# A nanobody against glycosyltransferase 8 domain-containing protein 2

The nanobody covered a largely helical surface of glycosyltransferase 8 domain-containing protein 2, formed by two stretches far apart in the chain. One presented mainly aliphatic and aromatic side chains, while the other mixed nonpolar residues with a glutamate and a glutamine. All structures and binding outcomes described here were computed, not measured.

Target sequence: MNQMKDVHPLNFVRFYLPLLIHQHEKVIYLDDDVIVQGDIQELYDTTLALGHAAAFSDDCDLPSAQDNNRIVGLQNTYMGYLDYRKKTIKDLGISPSTCSFNPGVIVANMTEWKHQRITKQLEKWMQKNVEENLYSSSLGGGVATSPMLIVFHGKYSTINPLWHIRHLGK

Starting nanobody: QVQLVETGGGLVQPGGSLRLSCTASGFTVSNIPNTWYRQAPGKQRELVAVILGGSAILNYTDSVRGRFTISRDNTKNMVYLQMNSLKPEDTAVYYCNVLLRSSWGQGTQVTVSS

In silico complex, binder last:
Amino acid sequence: MNQMKDVHPLNFVRFYLPLLIHQHEKVIYLDDDVIVQGDIQELYDTTLALGHAAAFSDDCDLPSAQDNNRIVGLQNTYMGYLDYRKKTIKDLGISPSTCSFNPGVIVANMTEWKHQRITKQLEKWMQKNVEENLYSSSLGGGVATSPMLIVFHGKYSTINPLWHIRHLGK
Amino acid sequence: QVQLVETGGGLVQPGGSLRLSCTASGFTVSNIPNTWYRQAPGKQRELVAVILGGSAILNYTDSVRGRFTISRDNTKNMVYLQMNSLKPEDTAVYYCNVLLRSSWGQGTQVTVSS
Repeated sequence: MNQMKDVHPLNFVRFYLPLLIHQHEKVIYLDDDVIVQGDIQELYDTTLALGHAAAFSDDCDLPSAQDNNRIVGLQNTYMGYLDYRKKTIKDLGISPSTCSFNPGVIVANMTEWKHQRITKQLEKWMQKNVEENLYSSSLGGGVATSPMLIVFHGKYSTINPLWHIRHLGK
Repeated sequence: QVQLVETGGGLVQPGGSLRLSCTASGFTVSNIPNTWYRQAPGKQRELVAVILGGSAILNYTDSVRGRFTISRDNTKNMVYLQMNSLKPEDTAVYYCNVLLRSSWGQGTQVTVSS
């Protein structure tokens, strides 16, 4: 049964950053398949706007390389992750064509994350999805992506797209 | 220092009930996800239930949905698994764990047989 892989608790570890990291106001989270070349201090120095608890990279803000197939279709927008047939999703007022962001790379302000109660909001949306099946599981990532998209919509800063997108796949 | 001890297993007939307990020491179970897993002989350990830090239940594996209930008592620092309508397929060693802990306790044996 493959369904247990979709609910593995490690998929949600990023929701609990303030409980894991006690001594720092700013934290970088990276998925295990991300490779960052260069000085990670530059990523750490990403400026977060007032009231933003995190910075992410936009999925639609691609370099000039051959990434057109990621823009075509539904996976690079909220339509690719959220089930817009559901009233709960429609009531969010978020256009289905809104560009998604990559929750696999996060520059997080722990003070603001705690102040806004981000962890509680993420847990609430995970529970709503258990009750209402709000995510498009056939098109999107795991169960962690969609709560992040909902909670941070309109409230995140952008990681410099020229720096962080570069990967070395060796 | 950090320990999770599973208790409450035993031998029951099909259709019976058991309540498993997970006692935590060296840390608090509140505000983090807690899990129950089980492992039948010759099989891989499988996820049974997850409860989130705010006491919201994330999910149950399909084979136990509607029969098992995970809960947490923050005042006693304990996590529970109430198992109703037990079937022979539920026979396994049951383990509890918490987010980010990589080690396992001894577990508690549940045996369902006529």

Numbering runs sequentially along each chain, without an antibody scheme. Initially, the nanobody's binding loops CDR1 and CDR3 lay against target P9, V13, Y16, L19 and L20, while CDR2 reached across to target E123, M126 and Q127. Each mutant was made from, and compared with, the best nanobody so far, called the parent sequence.

## P33->N, G53->K and N59->M

Predicted binding was weaker with P33->N, G53->K and N59->M. In the parent sequence, P33 rested on target Y16, N59 met target V7, and the G53 backbone hydrogen-bonded to target E123. Lysine might seem a natural partner for that glutamate, but the mutant could not be placed reliably, leaving no evidence of a salt bridge.

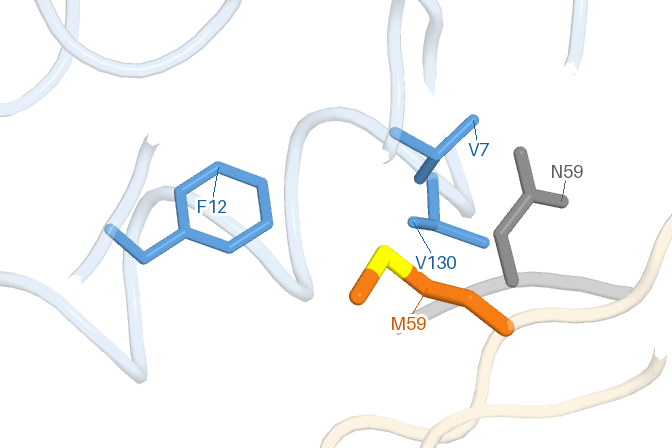
N59->M overlaid on the parent pose, with the old side chain gray, the new one orange, and target V7, F12 and V130 blue. Each close-up shows one of several predicted models, with close polar atoms joined by dashes; some don't hold up in repeat predictions, and the text doesn't count them.

## L99->A and L100->G

Shortening CDR3 side chains through L99->A and L100->G gave a poorer predicted binder. L99 had covered target P9, V13 and Y16, and L100 target V13 and L20. No dependable complex emerged, plausibly because alanine and glycine offered too little surface to bury this hydrophobic patch.

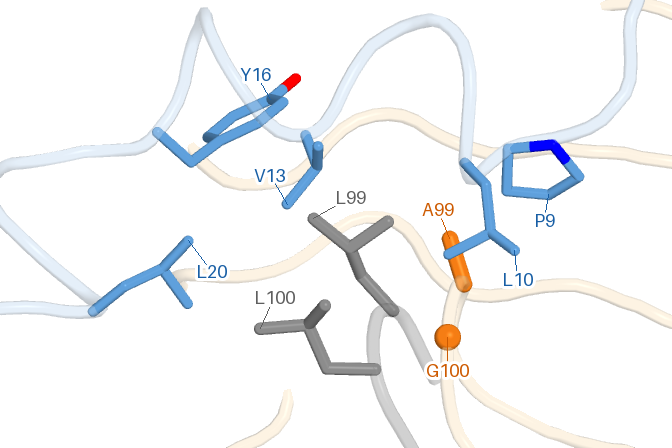
L99->A and L100->G overlaid on the parent pose, near target P9, V13, Y16 and L20.

## P33->L and I57->V

P33->L with I57->V raised predicted affinity, and both were carried forward. In CDR1, proline had reached only target Y16, whereas leucine also met P9 and F12. In CDR2, V57 merely grazed target Q127, to which the I57 backbone had hydrogen-bonded. Binder V50 gained target V7, while binder A56 and L58 lost contacts. The leucine's wider nonpolar coverage probably outweighed these losses, although it was not tested alone.

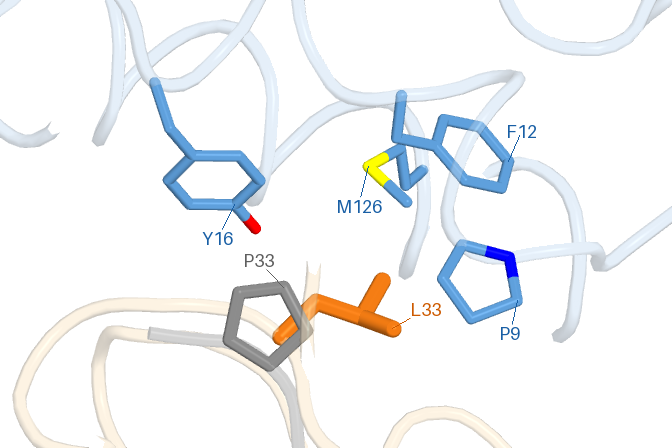
P33->L beside target P9, F12, Y16 and M126.

## I32->V, T35->W and L100->I

The mutant carrying I32->V, T35->W and L100->I was inferior by the score. V32 kept target L19 but lost Y16, and I100 kept target L20 but lost V13. W35 settled against target P9, which threonine had only brushed, and other contacts shifted in both directions. The added bulk apparently did not compensate for thinner packing along the helix.

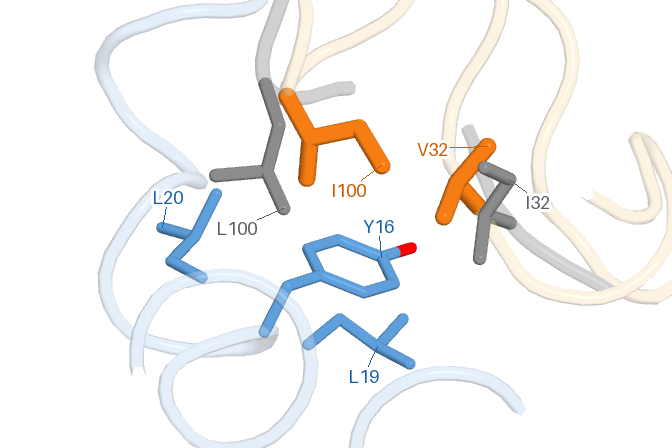
L100->I and I32->V near target Y16, L19 and L20, with the parent overlaid on the mutant pose.

## L52->H and L99->V

Predicted affinity was far lower after L52->H and L99->V. L52 had lain against target E123 and M126, and L99 against target P9, V13 and Y16. The mutant's position was unresolved, but histidine's polarity and valine's shorter reach could each have disturbed this packing.

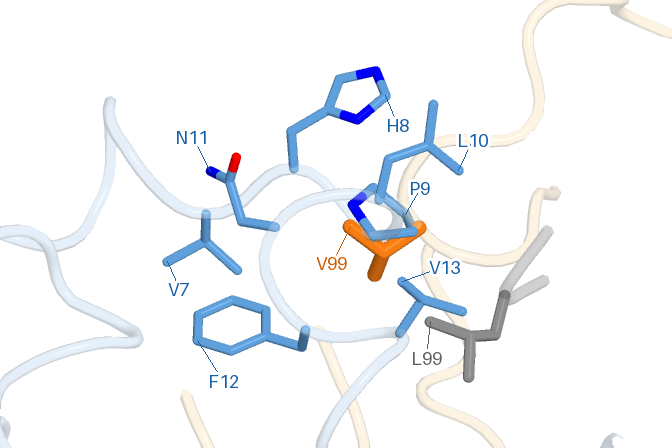
L99->V overlaid on the parent pose, near target P9, F12 and V13.

## L33->V, V50->I and L100->R

Together, L33->V, V50->I and L100->R made a much poorer predicted binder, with no trustworthy placement. L33 had spanned target P9, F12 and Y16, and V50 had touched target V7. Valine may have been too short at position 33, while arginine brought charge to a position that had faced nonpolar target V13 and L20.

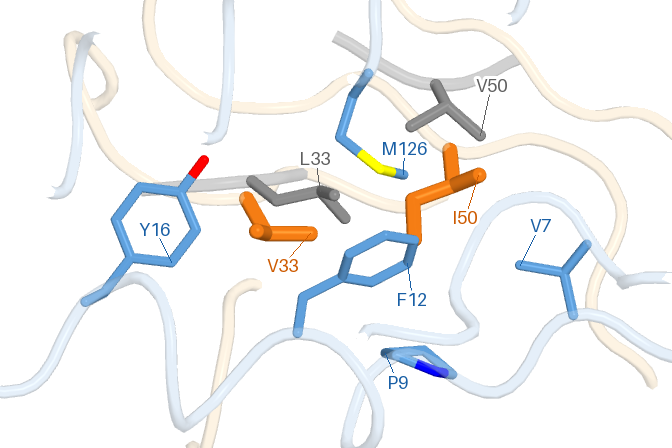
L33->V and V50->I with target V7, P9, F12 and Y16.

## I32->V, G53->L and L100->M

With I32->V, G53->L and L100->M, predicted binding was far weaker. I32 had contacted target Y16 and L19, and L100 target V13 and L20; their replacements could not be located with confidence. Glycine permits backbone shapes that leucine disfavors, so the hydrogen bond from G53 to target E123 may also have suffered.

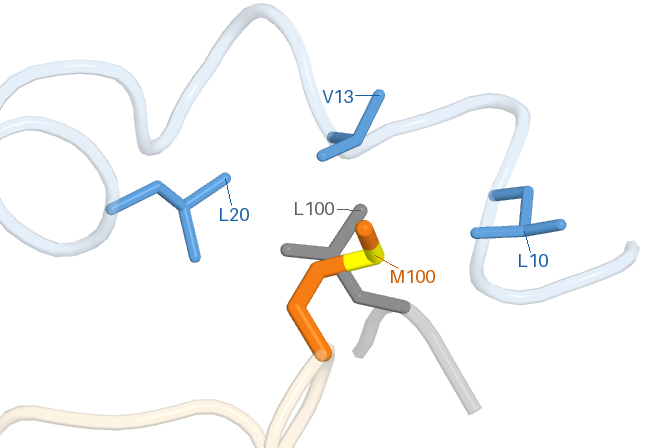
L100->M beside target L10, V13 and L20.

## N31->T, L33->P and L58->I

N31->T, L33->P and L58->I lowered predicted affinity and left the binding geometry uncertain. N31 had leaned on target L19, and L58 on target M126 and V130. Restoring proline presumably surrendered the contacts that L33 had added with target P9 and F12, though the other mutations may have contributed.

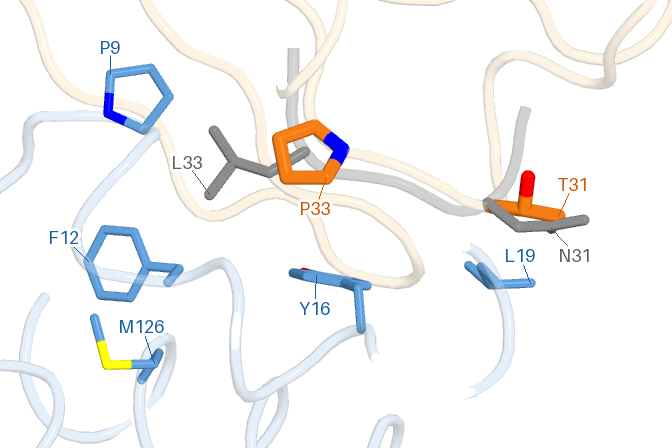
L33->P and N31->T with target P9, F12, Y16 and L19.

## N31->D, G54->S and N59->F

The combination of N31->D, G54->S and N59->F was superior by the score and became the parent sequence. F59 lay against target V7, whereas asparagine had most recently met target M4. Position 54 exchanged a backbone hydrogen bond to target E123 for a hydrogen bond to Q127, a target residue that binder L52 and A56 now also touched. D31 only skimmed target Y16 and L19. An aromatic ring on nonpolar surface and a serine near polar groups were both plausible sources of the gain.

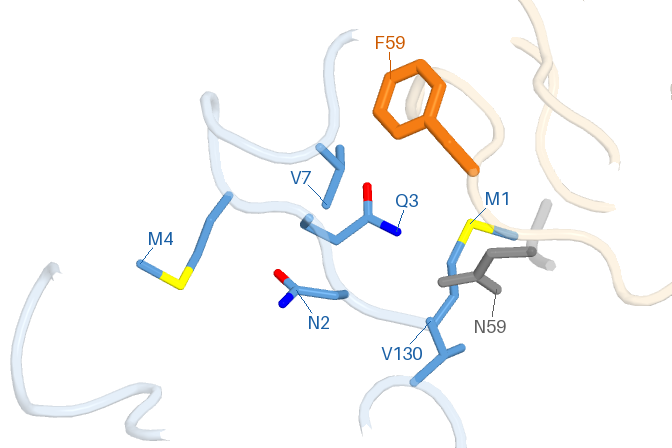
N59->F near target M4, V7 and V130.

## N34->M, S55->V and L58->A

Predicted binding was stronger with N34->M, S55->V and L58->A, and all three were retained. Unlike serine, V55 sat steadily against target E123 and Q127. A58 gave up the leucine's contacts with target F12 and M126, and position 34 had no lasting contact before or after.

The nanobody also shifted. L52 reached target F12, and the backbones of G53 and S54 gained hydrogen bonds to target Y16 and E123, respectively, while binder L52, S54 and A56 released target Q127. Removing bulk at position 58 may have let CDR2 reseat, although the mutations' effects were not separated.

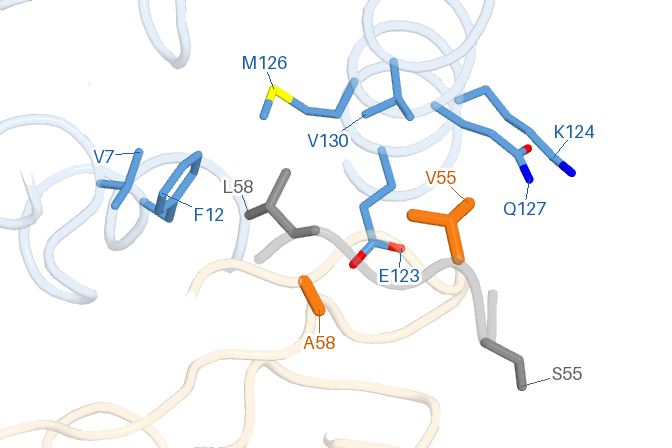
L58->A and S55->V with target F12, E123, M126 and Q127.

## L33->A and L100->I

A poorer predicted binder resulted from L33->A and L100->I. Alanine retained target Y16 but lost P9 and F12, again suggesting that reach mattered at position 33. I100 kept target V13 and traded L20 for L10, while framework residue L47 lost target H8.

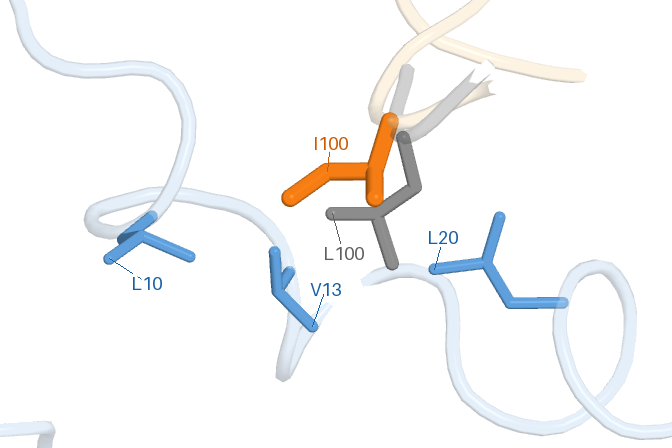
L100->I beside target L10, V13 and L20.

## I32->L and L99->Y

The I32->L and L99->Y mutant was far inferior by the score and had no convincing bound arrangement. Tyrosine may have been too large for the space L99 occupied among target P9, V13 and Y16. Altered branching at position 32 could also have spoiled the fit against target Y16 and L19.

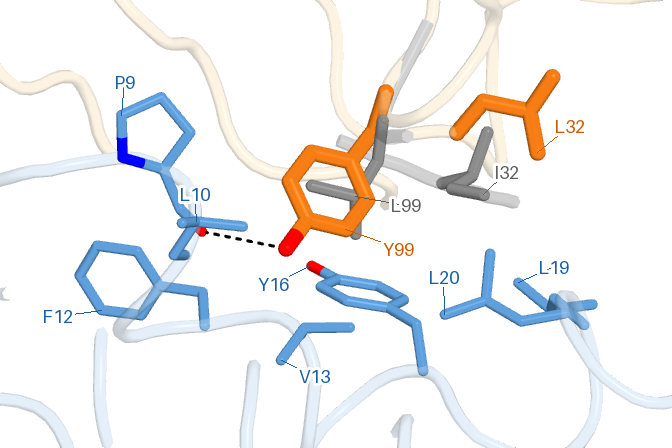
L99->Y and I32->L with target P9, V13, Y16 and L19.

## S54->Y, V57->T and F59->K

S54->Y, V57->T and F59->K sharply lowered predicted affinity. S54 had hydrogen-bonded to target E123, V57 had met target Q127 and V130, and F59 had nestled among target V7, F12 and M126. The new contacts were indeterminate, but burying lysine in that hydrophobic cluster would probably be costly, as might crowding the loop with tyrosine.

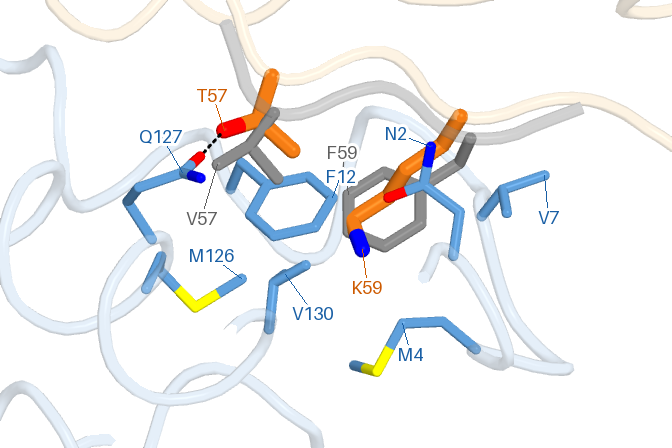
F59->K and V57->T near target V7, F12, M126, Q127 and V130.

## L52->I and L100->I

Two isomeric mutations, L52->I and L100->I, weakened predicted binding. I52 kept target F12 and M126 and added E123, but binder F59 lost target F12. I100 made no persistent contact where leucine had covered target V13 and L20. Since size and hydrophobicity hardly changed, side-chain shape was the likely cause.

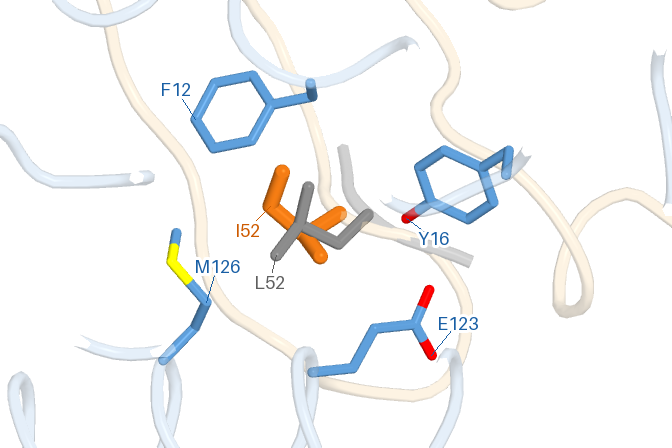
L52->I among target F12, Y16, E123 and M126.

## L52->R, G53->V and F59->M

Predicted binding became much weaker with L52->R, G53->V and F59->M, and no reliable complex was obtained. L52 and F59 had shared target F12 and M126, while the G53 backbone had bonded to target Y16 and E123. Any attraction between arginine and that glutamate apparently could not offset disturbing the nonpolar cluster or the loop.

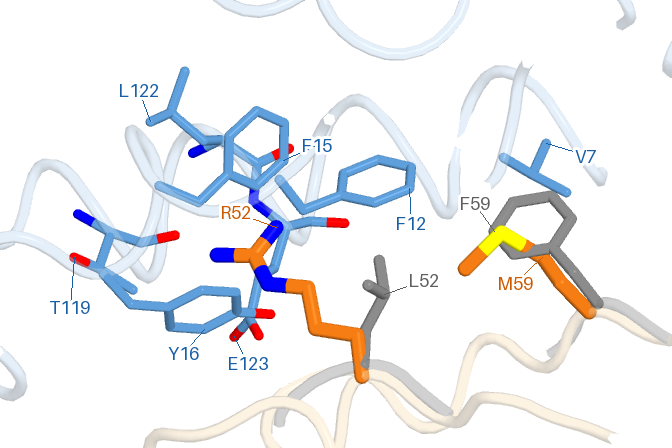
L52->R and F59->M overlaid on the parent pose, near target V7, F12, Y16 and E123.

## D31->N, L33->Y and L100->F

Introducing D31->N, L33->Y and L100->F produced a far poorer predicted binder whose orientation was unsettled. D31 had been peripheral, and asparagine had served there earlier. Suspicion therefore fell on the rings, which may have been too bulky where L33 met target P9, F12 and Y16 and L100 met target V13 and L20.

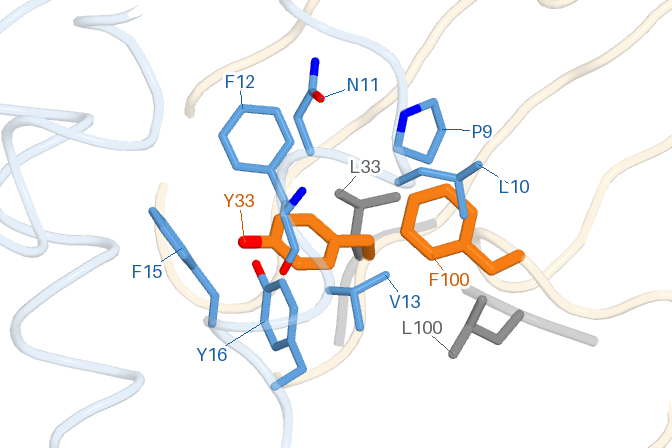
L100->F and L33->Y overlaid on the parent pose, near target P9, F12, V13 and Y16.

## I32->W and T35->Y

By the score, I32->W with T35->Y was greatly inferior. W32 kept target L19 and exchanged Y16 for L20, while Y35 touched target P9 as threonine had. Binder T61 gained target M4, and binder L47 lost target H8. These modest changes did not explain so large a decline.

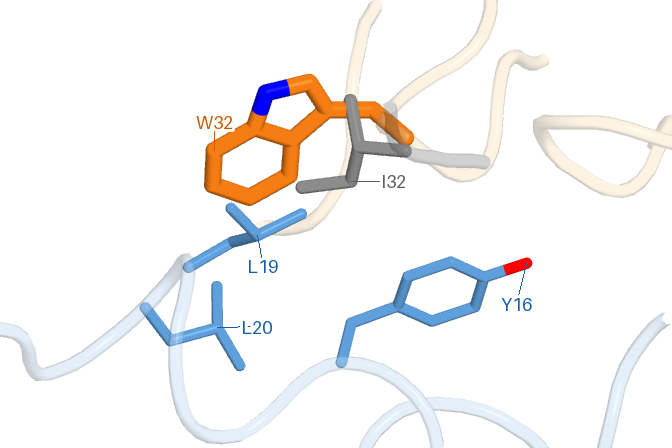
I32->W beside target Y16, L19 and L20.

## G53->I, V55->K and L99->V

Much lower predicted affinity followed G53->I, V55->K and L99->V, with no credible placement on the target. Isoleucine may have disrupted the G53 backbone bonds to target Y16 and E123, and valine may have underfilled the space by target P9, V13 and Y16. Lysine did not rescue the mutant, although V55 had adjoined the acidic target E123.

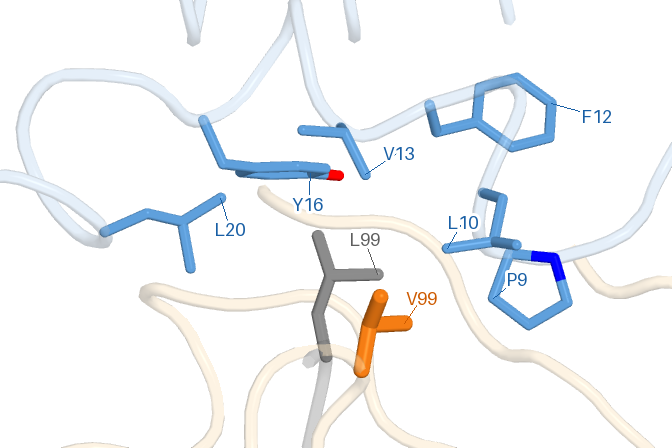
L99->V overlaid on the parent pose, near target P9, V13 and Y16.

## The resulting nanobody and the target's preferences

The best design combined P33->L and I57->V; N31->D, G54->S and N59->F; and N34->M, S55->V and L58->A. It was a far better predicted binder than the starting nanobody, with an interface modelled at moderate confidence.

Final nanobody: QVQLVETGGGLVQPGGSLRLSCTASGFTVSDILMTWYRQAPGKQRELVAVILGSVAVAFYTDSVRGRFTISRDNTKNMVYLQMNSLKPEDTAVYYCNVLLRSSWGQGTQVTVSS

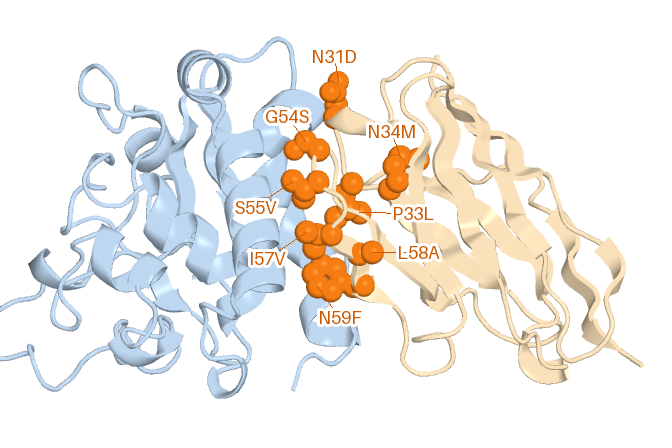
The whole final complex, with the target pale blue, the nanobody pale orange, and side chains that differ from the start as orange spheres.

Along the target helix from P9 to L20, the predictions favored medium-sized aliphatic side chains: binder I32, L33, L99 and L100, supported by T35, L47 and V50 around target P9. Over target F12 and M126, they favored binder L52 and an aromatic F59, accompanied by a small A58. Near target E123, they favored small binder residues able to hydrogen-bond, G53 and S54, with V55 and V57 lying against target Q127.

The predictions argued against replacing binder G53, placing charge at binder positions 52, 55, 59 or 100, and shortening, rebranching or enlarging the contacting aliphatic residues of CDR1 and CDR3. Because every mutant combined mutations, these positional preferences remained inferences. Together they pointed to hydrophobic side chains of closely matched shape, set beside a compact loop that hydrogen-bonded largely through its backbone.